The target is a DUF3074 domain-containing protein from the yeast Yarrowia, or possibly one domain of it. The binder is a helical miniprotein of 64 residues.

Target sequence: MFSLREKSRDTLPLETTAVDAAAALISTVPTDWTFVKEYNYPGVPPVKTYRRELAGEPWFVRVSEHKDPNERPYDLFEKFRQGLLVNHTSNEVQYIPMLQGFEQVGHCREYENLVVHYKFPIGLANRKMAVWLLATSLPDEFYIIQFPADNVVDGFKAVYMSVENVRLEGDTVRWTMAQTSDARGFLPRWIQNQSISSAIAQDVQHFVDWVKEKEEEELLLEG

Starting binder: MSVGILFFLSQLFDSKFSENVEISEEDLEALIKKLKDMFPQDPDVYEFLKDYLREIYERQKRRQ

Co-folded model of the target and the binder:
Amino acid sequence: MFSLREKSRDTLPLETTAVDAAAALISTVPTDWTFVKEYNYPGVPPVKTYRRELAGEPWFVRVSEHKDPNERPYDLFEKFRQGLLVNHTSNEVQYIPMLQGFEQVGHCREYENLVVHYKFPIGLANRKMAVWLLATSLPDEFYIIQFPADNVVDGFKAVYMSVENVRLEGDTVRWTMAQTSDARGFLPRWIQNQSISSAIAQDVQHFVDWVKEKEEEELLLEG
Amino acid sequence: MSVGILFFLSQLFDSKFSENVEISEEDLEALIKKLKDMFPQDPDVYEFLKDYLREIYERQKRRQ
Repeated sequence: MFSLREKSRDTLPLETTAVDAAAALISTVPTDWTFVKEYNYPGVPPVKTYRRELAGEPWFVRVSEHKDPNERPYDLFEKFRQGLLVNHTSNEVQYIPMLQGFEQVGHCREYENLVVHYKFPIGLANRKMAVWLLATSLPDEFYIIQFPADNVVDGFKAVYMSVENVRLEGDTVRWTMAQTSDARGFLPRWIQNQSISSAIAQDVQHFVDWVKEKEEEELLLEG
Repeated sequence: MSVGILFFLSQLFDSKFSENVEISEEDLEALIKKLKDMFPQDPDVYEFLKDYLREIYERQKRRQ
């Protein structure tokens, strides 16, 4: 089910099928995966990364466990829901460096079809990717699933597949994001793989910092 | 989409180190400088990628 094989509207799984498969994949983390490295950033809980070969694809996952310093775990979960579930890609444009923007180019059932643009310094050409994004809320958790889409794009096209889960478990919000990707350019994939754990781990820092910045802005406007 | 750094690295490589584009020594050094900033907690990854890029650059020079 989860691979870099691009999907059209005719090959998209039903929402319930995709979510059941995502839950099954997330349930294997970390037990069936190989530990790669733990990353530590100021003000951020440890971010643990793992890897696994699945159906011929090299997959990488990161896990972080967040606790509210004021012991209000549902309020913390709501911050994750507002930051990751609601307006997922629009919010990523705000906190992910080099993410320029995106275009919604269609939809099919519960899936949004997006073309995502990365802008790079020093005059480099953009790199794009196309995805089918599914966002599903359940009691005390949500999933973001992104399948590679077969849209034709100008210039360099990368392919990307991800399964992301945020779950409230007791006093802890557990954030798990598993992905496989290929930039599809001239850099060999095994070279690309050397950078993946670092690349995916840094986004936890970016998100946590962004949430703090948004909270500070809201307090100033209210105050 | 937690791949911005990967796509940046890949785009730098594709623009500067493709088989069809000659790469200056200045371009190589600029890329190596960027790699250090991209991997502050991964000095082993930085060194590996740096050595790989230098090897590719030297291969390009030998073809000429």

The site spans target strands carrying Tyr39, Tyr118 and Tyr160, a hydrophobic loop from Phe120 to Leu124, and a helical stretch from Trp190 to Asp203. All structures here are computed, and every effect on binding is a judgment from a model's scoring of the interface, not a measurement. Each step makes replacements in the best binder so far, called the reference, and is compared with it.

## Step 1: Ala30Ile

Ala30, in the binder's third helix, has no steady contact with the target. Replacing it with isoleucine is predicted to improve binding. Ile30 packs against target Ile122, so the longer side chain probably reaches a hydrophobic surface that alanine cannot. This variant becomes the reference.

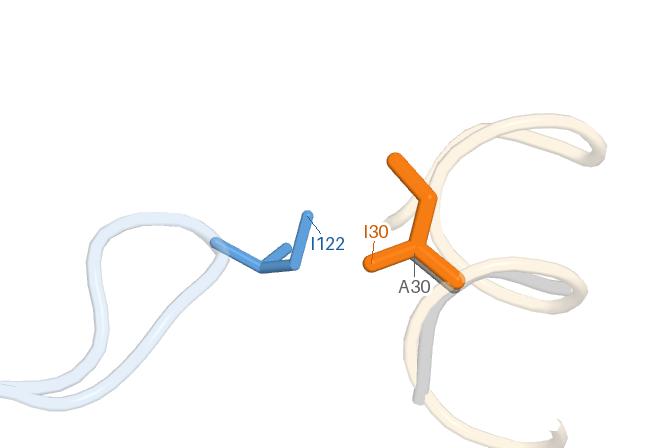
Ala30Ile beside target Ile122, with the old binder overlaid on the new pose, the old side chain gray, the new one orange and the target's residues blue. Here and below, any dashes link polar atoms that lie close in one sampled model; the text counts only contacts that most of the models share.

## Step 2: Val45Phe

Val45, in the binder's fourth helix, rests on target Ile191 and Gln194. Phenylalanine leaves predicted binding about the same. The ring also reaches target Trp190, but binder Asp42 loses its hydrogen bond to target Tyr39, which may offset the gain. The reference stays.

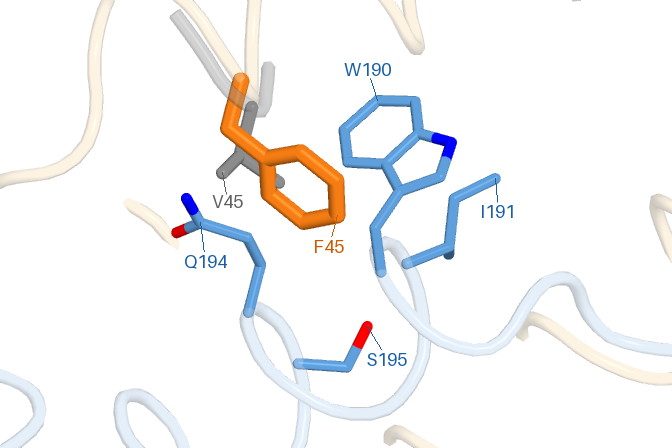
Val45Phe with target Trp190, Ile191 and Gln194.

## Step 3: Met38Phe, Val45Ile, Leu49Lys

Binder Met38 touches target Met98, and its backbone hydrogen-bonds to target Gln202. Val45 sits on target Ile191 and Gln194, while Leu49 grazes target Leu187 and Ile191. Together the replacements are predicted to weaken binding greatly. Phe38 keeps the old contacts, Ile45 only brushes Gln194, and Lys49 hydrogen-bonds to the target helix. Those bonds may not repay burying a charge, though no replacement can be singled out.

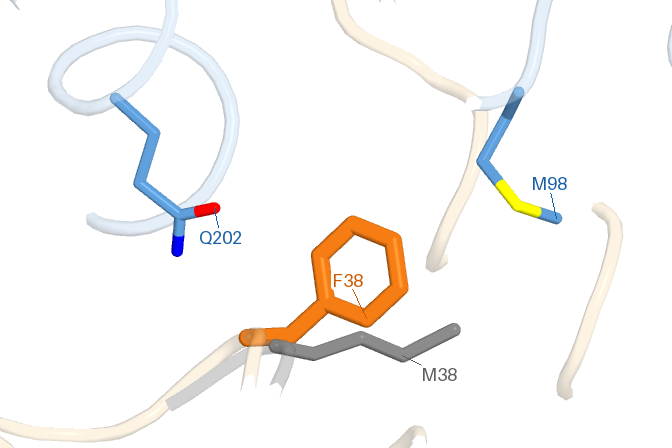
Met38Phe with target Met98 and Gln202.

## Step 4: Phe7Met

Phe7, in the binder's first helix, lies against target Phe120, Ala158 and Ser181 through Ala183. With methionine, the score shows no clear change. Met7 keeps Phe120 and Ala158 and shifts toward target Tyr118, Arg127 and Met129, suggesting that a flexible hydrophobic chain can stand in for the ring. The reference keeps Phe7.

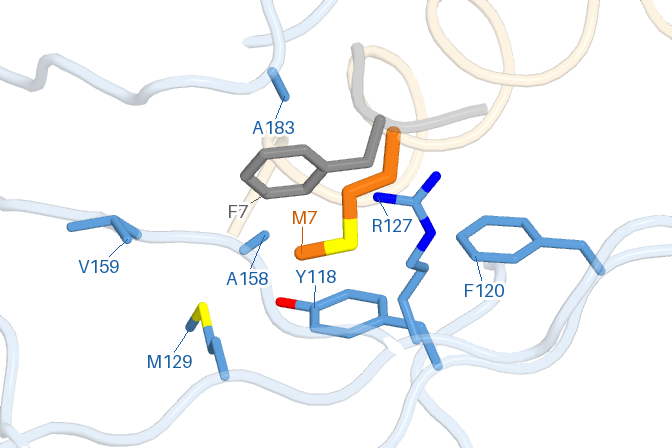
Phe7Met among target Tyr118, Phe120, Arg127, Met129 and Ala158.

## Step 5: Asp14Glu

Asp14, in a binder loop, makes only glancing contact with target Phe186. Glutamate is expected to leave affinity essentially unchanged and is not kept. Its contact is just as faint, so the extra length apparently finds nothing useful.

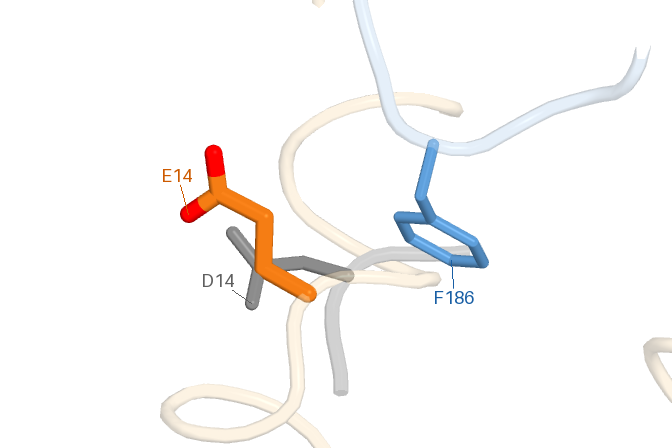
Asp14Glu near target Phe186.

## Step 6: Phe8Leu, Gln11Phe, Gln41Asn

In the binder's first helix, Phe8 nestles among target Met98, Phe120, Pro121 and Leu124, and Gln11 hydrogen-bonds to the backbone of target Ala125. Binder loop residue Gln41 lies on target Tyr39 and hydrogen-bonds with target Lys37 and Asn40. The variant is far inferior by the score. It cannot be placed reliably on the target, so lost packing and lost hydrogen bonds remain only possible explanations.

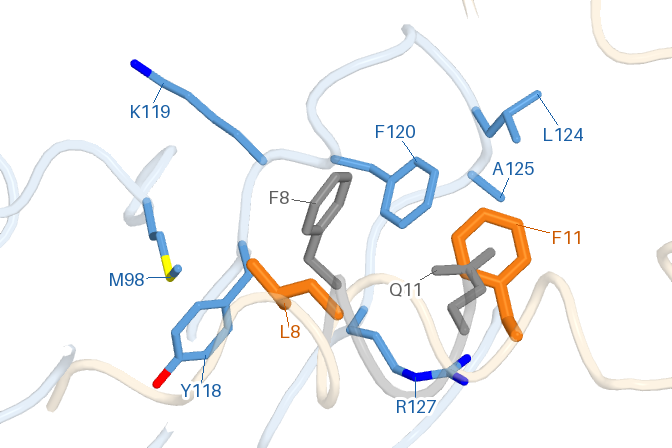
Phe8Leu and Gln11Phe with target Met98, Phe120, Leu124 and Ala125.

## Step 7: Phe17Val, Phe39Tyr, Gln41Met

Phe17, in the binder's second helix, touches target Leu124. Binder Phe39 covers target Ser195 and Ser198, and Gln41 lies along target Lys37 to Asn40. These replacements are predicted to impair binding severely. The pose is again too uncertain to read, and although methionine lacks glutamine's hydrogen-bonding amide, any of the three could be responsible.

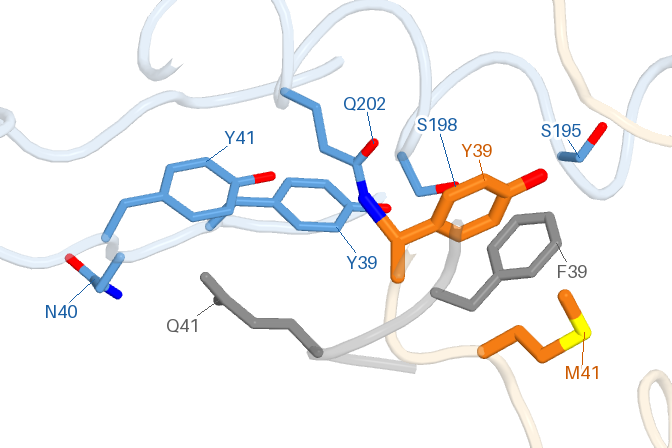
Phe39Tyr and Gln41Met with target Tyr39, Asn40, Ser195 and Ser198.

## Step 8: Phe13Val, Phe48Ala, Leu49Met

Binder Phe13 contacts target Leu187, Phe48 rests on target Pro188 and Ile191, and Leu49 skims Leu187 and Ile191. The combination is expected to reduce affinity. Val13 and Met49 both pack against the target, but Ala48 merely brushes target Gln194. Removing the ring at position 48 is a plausible cause, though this step does not isolate it.

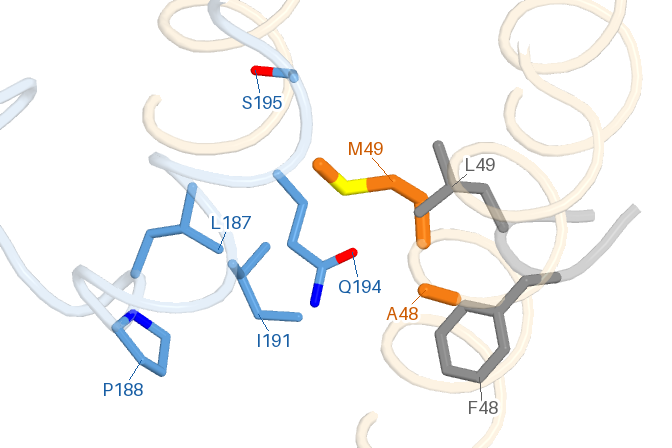
Leu49Met and Phe48Ala with target Leu187, Pro188, Ile191 and Gln194.

## Step 9: Gln41Ser

Binder Gln41 packs on target Tyr39, bonding through its backbone to target Lys37 and through its side chain to the backbone of target Asn40. Serine alone is predicted to weaken binding sharply. Ser41 holds no steady contact, probably because it is too short to span the gap.

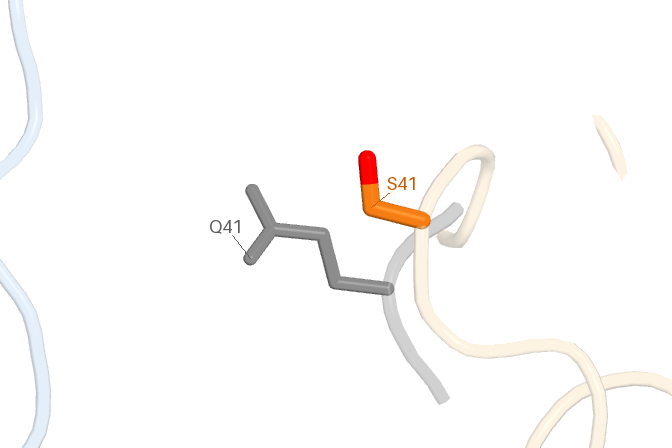
Gln41Ser, with the old binder overlaid on the new pose and no target residue near enough to draw.

## Step 10: Leu6Ile, Leu9Ile, Val45Glu

In the binder's first helix, Leu6 meets target Ile196 and Leu9 grazes target Ser195. Val45 sits on target Ile191 and Gln194. By the score, the result is inferior. Ile6 moves to target Gln192 and Ser195, Ile9 loses contact, and Glu45 no longer packs on Ile191. Thinner hydrophobic packing may explain this, and isoleucine also suits helices less well than leucine.

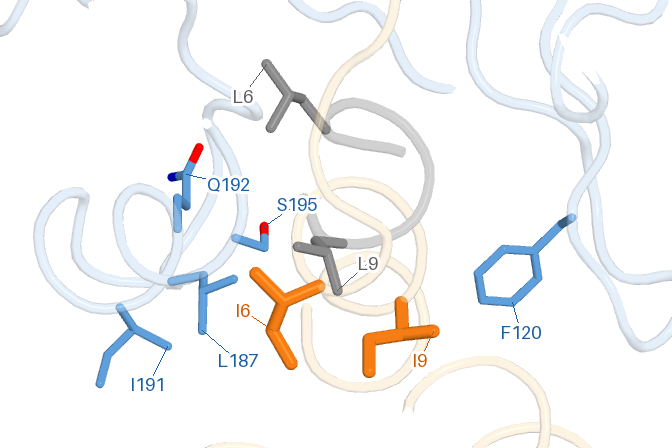
Leu6Ile and Leu9Ile near target Ile191, Gln192 and Ser195, with the old binder overlaid on the new pose.

## Step 11: Phe8Arg

Binder Phe8 occupies the patch formed by target Met98, Phe120, Pro121 and Leu124. Arginine is expected to reduce affinity greatly. Arg8 misses Leu124, and binder Phe7 loses its contact with Phe120. A charged group is likely a poor match for this nonpolar surface.

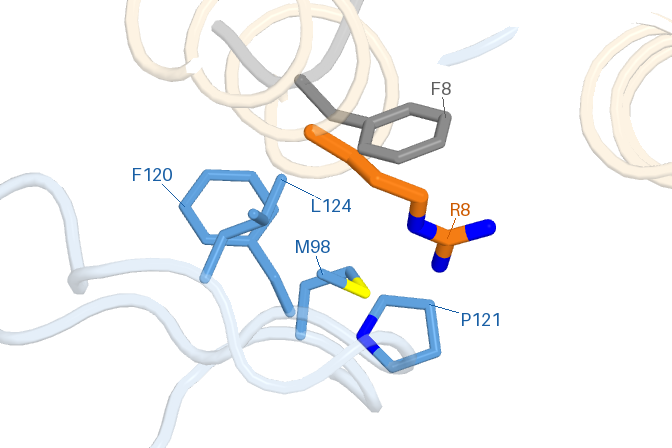
Phe8Arg with target Met98, Phe120, Pro121 and Leu124.

## Step 12: Phe8Lys

Lysine now replaces the same ring on the same patch. It is predicted to impair binding heavily. Lys8 also reaches target Met98, Phe120 and Pro121 but not Leu124, suggesting that a long chain with a charged tip cannot substitute for a broad hydrophobic face.

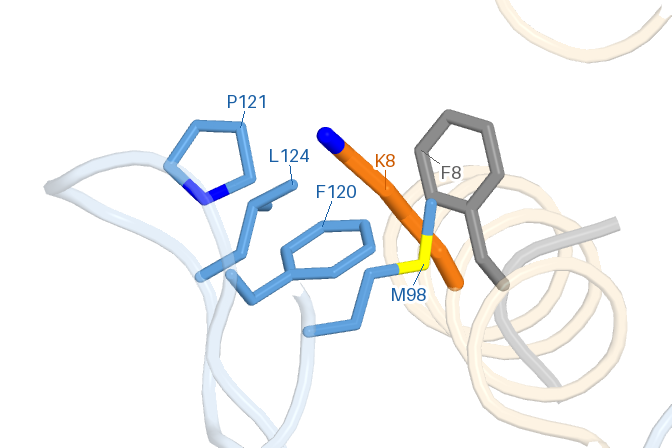
Phe8Lys with target Met98, Phe120, Pro121 and Leu124.

## Step 13: Phe8Trp, Gln11Arg, Asp42Ser

Binder Phe8 fills its patch, and Gln11 lies on target Leu124 and Ala125. Binder Asp42 forms a salt bridge with target Lys37 and hydrogen bonds with target Tyr39 and Ser198. This variant scores as far inferior. No dependable pose emerges, so crowding by tryptophan, arginine's added charge and removal of the salt bridge all remain candidates.

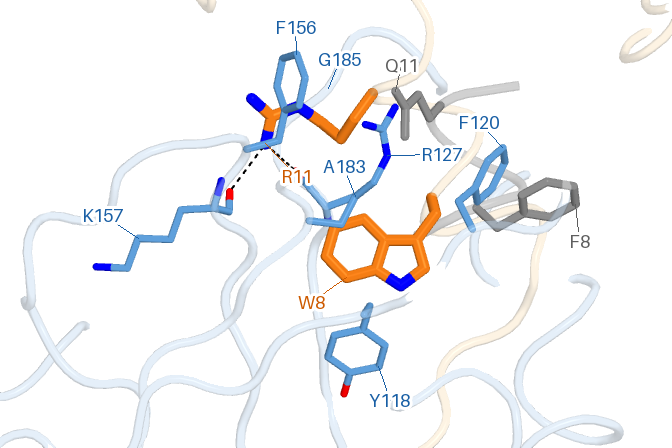
Phe8Trp and Gln11Arg near target Tyr118, Phe120 and Arg127.

## Step 14: Asp14Asn

Binder Asp14 only skims target Phe186. With asparagine, predicted binding holds about level, and the reference stays. Asn14 makes the same faint contact, so the negative charge seems to matter little.

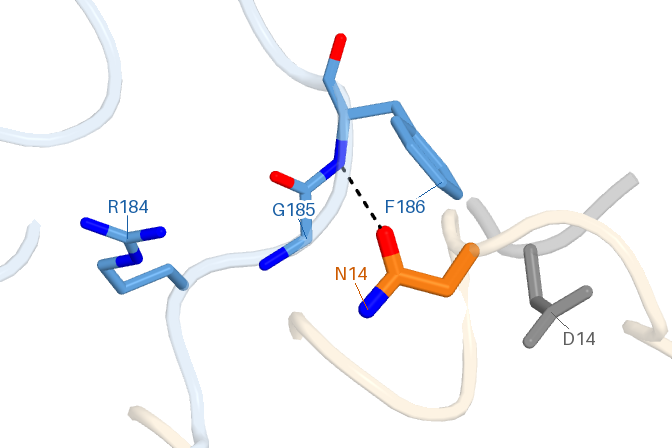
Asp14Asn near target Arg184, Gly185 and Phe186.

## Step 15: Phe48Met

Phe48, in the binder's fourth helix, presses on target Pro188 and Ile191. Methionine is predicted to weaken binding. Met48 keeps Ile191 and reaches target Trp190 but leaves Pro188. Aromatic rings stack well on proline, which may explain why both methionine and the earlier alanine variant fall short.

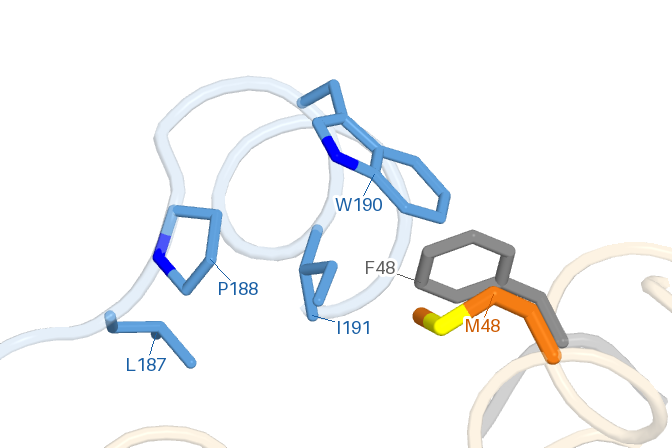
Phe48Met with target Pro188, Trp190 and Ile191.

## Step 16: Leu6Asn, Phe7His, Asp44Asn

Binder Leu6 touches target Ile196, Phe7 lies between target Phe120 and Ala183, and Asp44 rests on target Trp190. A large reduction in affinity is expected from these replacements. The variant has no trustworthy pose. Making two adjacent hydrophobic residues polar may be costly, but their effects cannot be separated from that of Asp44Asn.

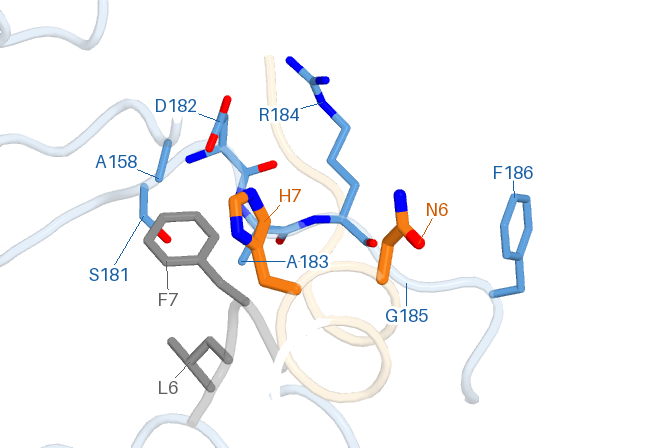
Phe7His and Leu6Asn near target Ala158, Ser181 and Ala183, with the variant overlaid on the earlier design's pose.

## Step 17: Leu6Gln, Phe7Met, Met38Leu

Binder Leu6 again starts on target Ile196, Phe7 on target Phe120 and its neighbors, and Met38 on target Met98 and Gln202. The set is predicted to strengthen binding and becomes the reference. Gln6 keeps Ile196, adds target Ala183 and hydrogen-bonds to target Ser181. Met7 packs as in step 4, and Leu38 preserves the old contacts. Since Phe7Met alone was neutral, the gain probably involves the other replacements, perhaps through glutamine's new bond.

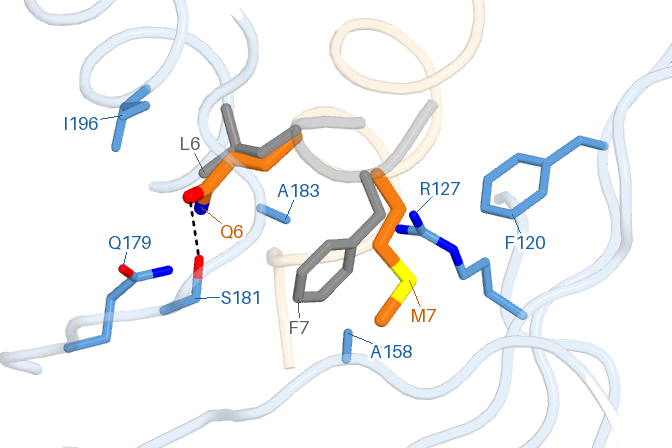
Phe7Met and Leu6Gln with target Phe120, Ser181, Ala183 and Ile196.

## Step 18: Ser2Ala, Phe13Leu, Leu38Gln

Binder Ser2 touches target Ala199 and Ile200, with a backbone hydrogen bond to target Asp203. Phe13 sits on target Leu187 and Leu38 on target Met98. The variant is inferior by the score. Ala2 shifts to target Gln179 and Ile196, Leu13 barely reaches Leu187, and Gln38 hydrogen-bonds to target Gln202 but leaves Met98. The lost packing may outweigh the new bonds.

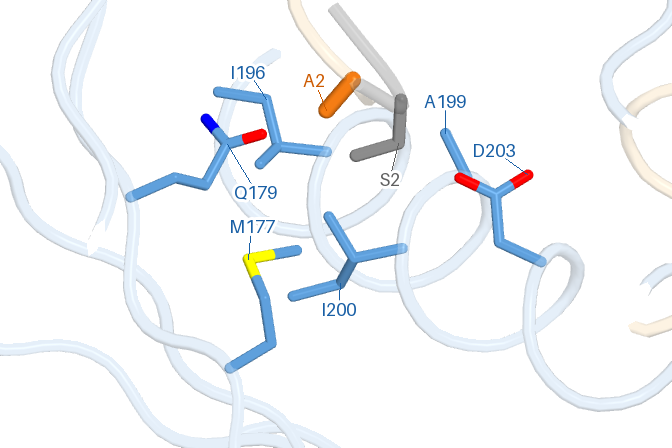
Ser2Ala with target Gln179, Ile196, Ala199 and Asp203.

## What the target wants

The best design comes from step 17 and carries Leu6Gln, Phe7Met, Ala30Ile and Met38Leu. It is far superior to the start by the score, and its interface is predicted with confidence.

Final binder: MSVGIQMFLSQLFDSKFSENVEISEEDLEILIKKLKDLFPQDPDVYEFLKDYLREIYERQKRRQ

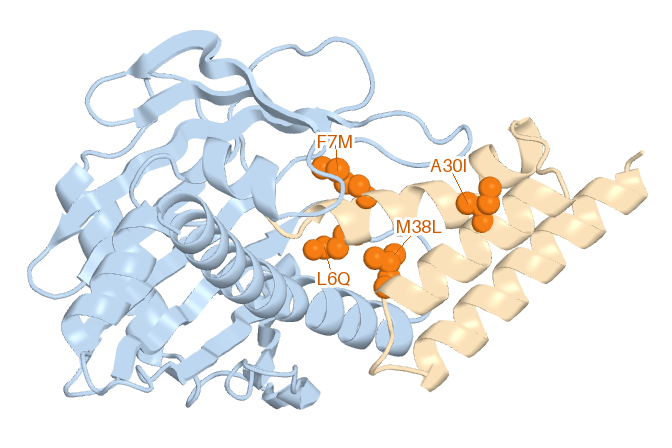
The final complex, with the target pale blue, the binder pale orange and the side chains that differ from the start as orange spheres.

Single replacements give the firmest guidance. The predictions favor binder Phe8 on the target patch around Phe120, Ile30 against target Ile122, Phe48 against target Pro188 and Ile191, and Gln41 reaching the backbone of target Asn40. They disfavor positive charge at position 8, serine at 41 and methionine at 48. Position 7 accepts phenylalanine or methionine, 45 accepts valine or phenylalanine, and 14 tolerates glutamate or asparagine.

With less certainty, since these positions changed only in groups, the predictions favor glutamine at 6 near target Ser181, leucine at 38 on target Met98, and keeping the salt bridge from binder Asp42 to target Lys37. They also suggest avoiding charge at 45 and 49, where the binder faces target Ile191.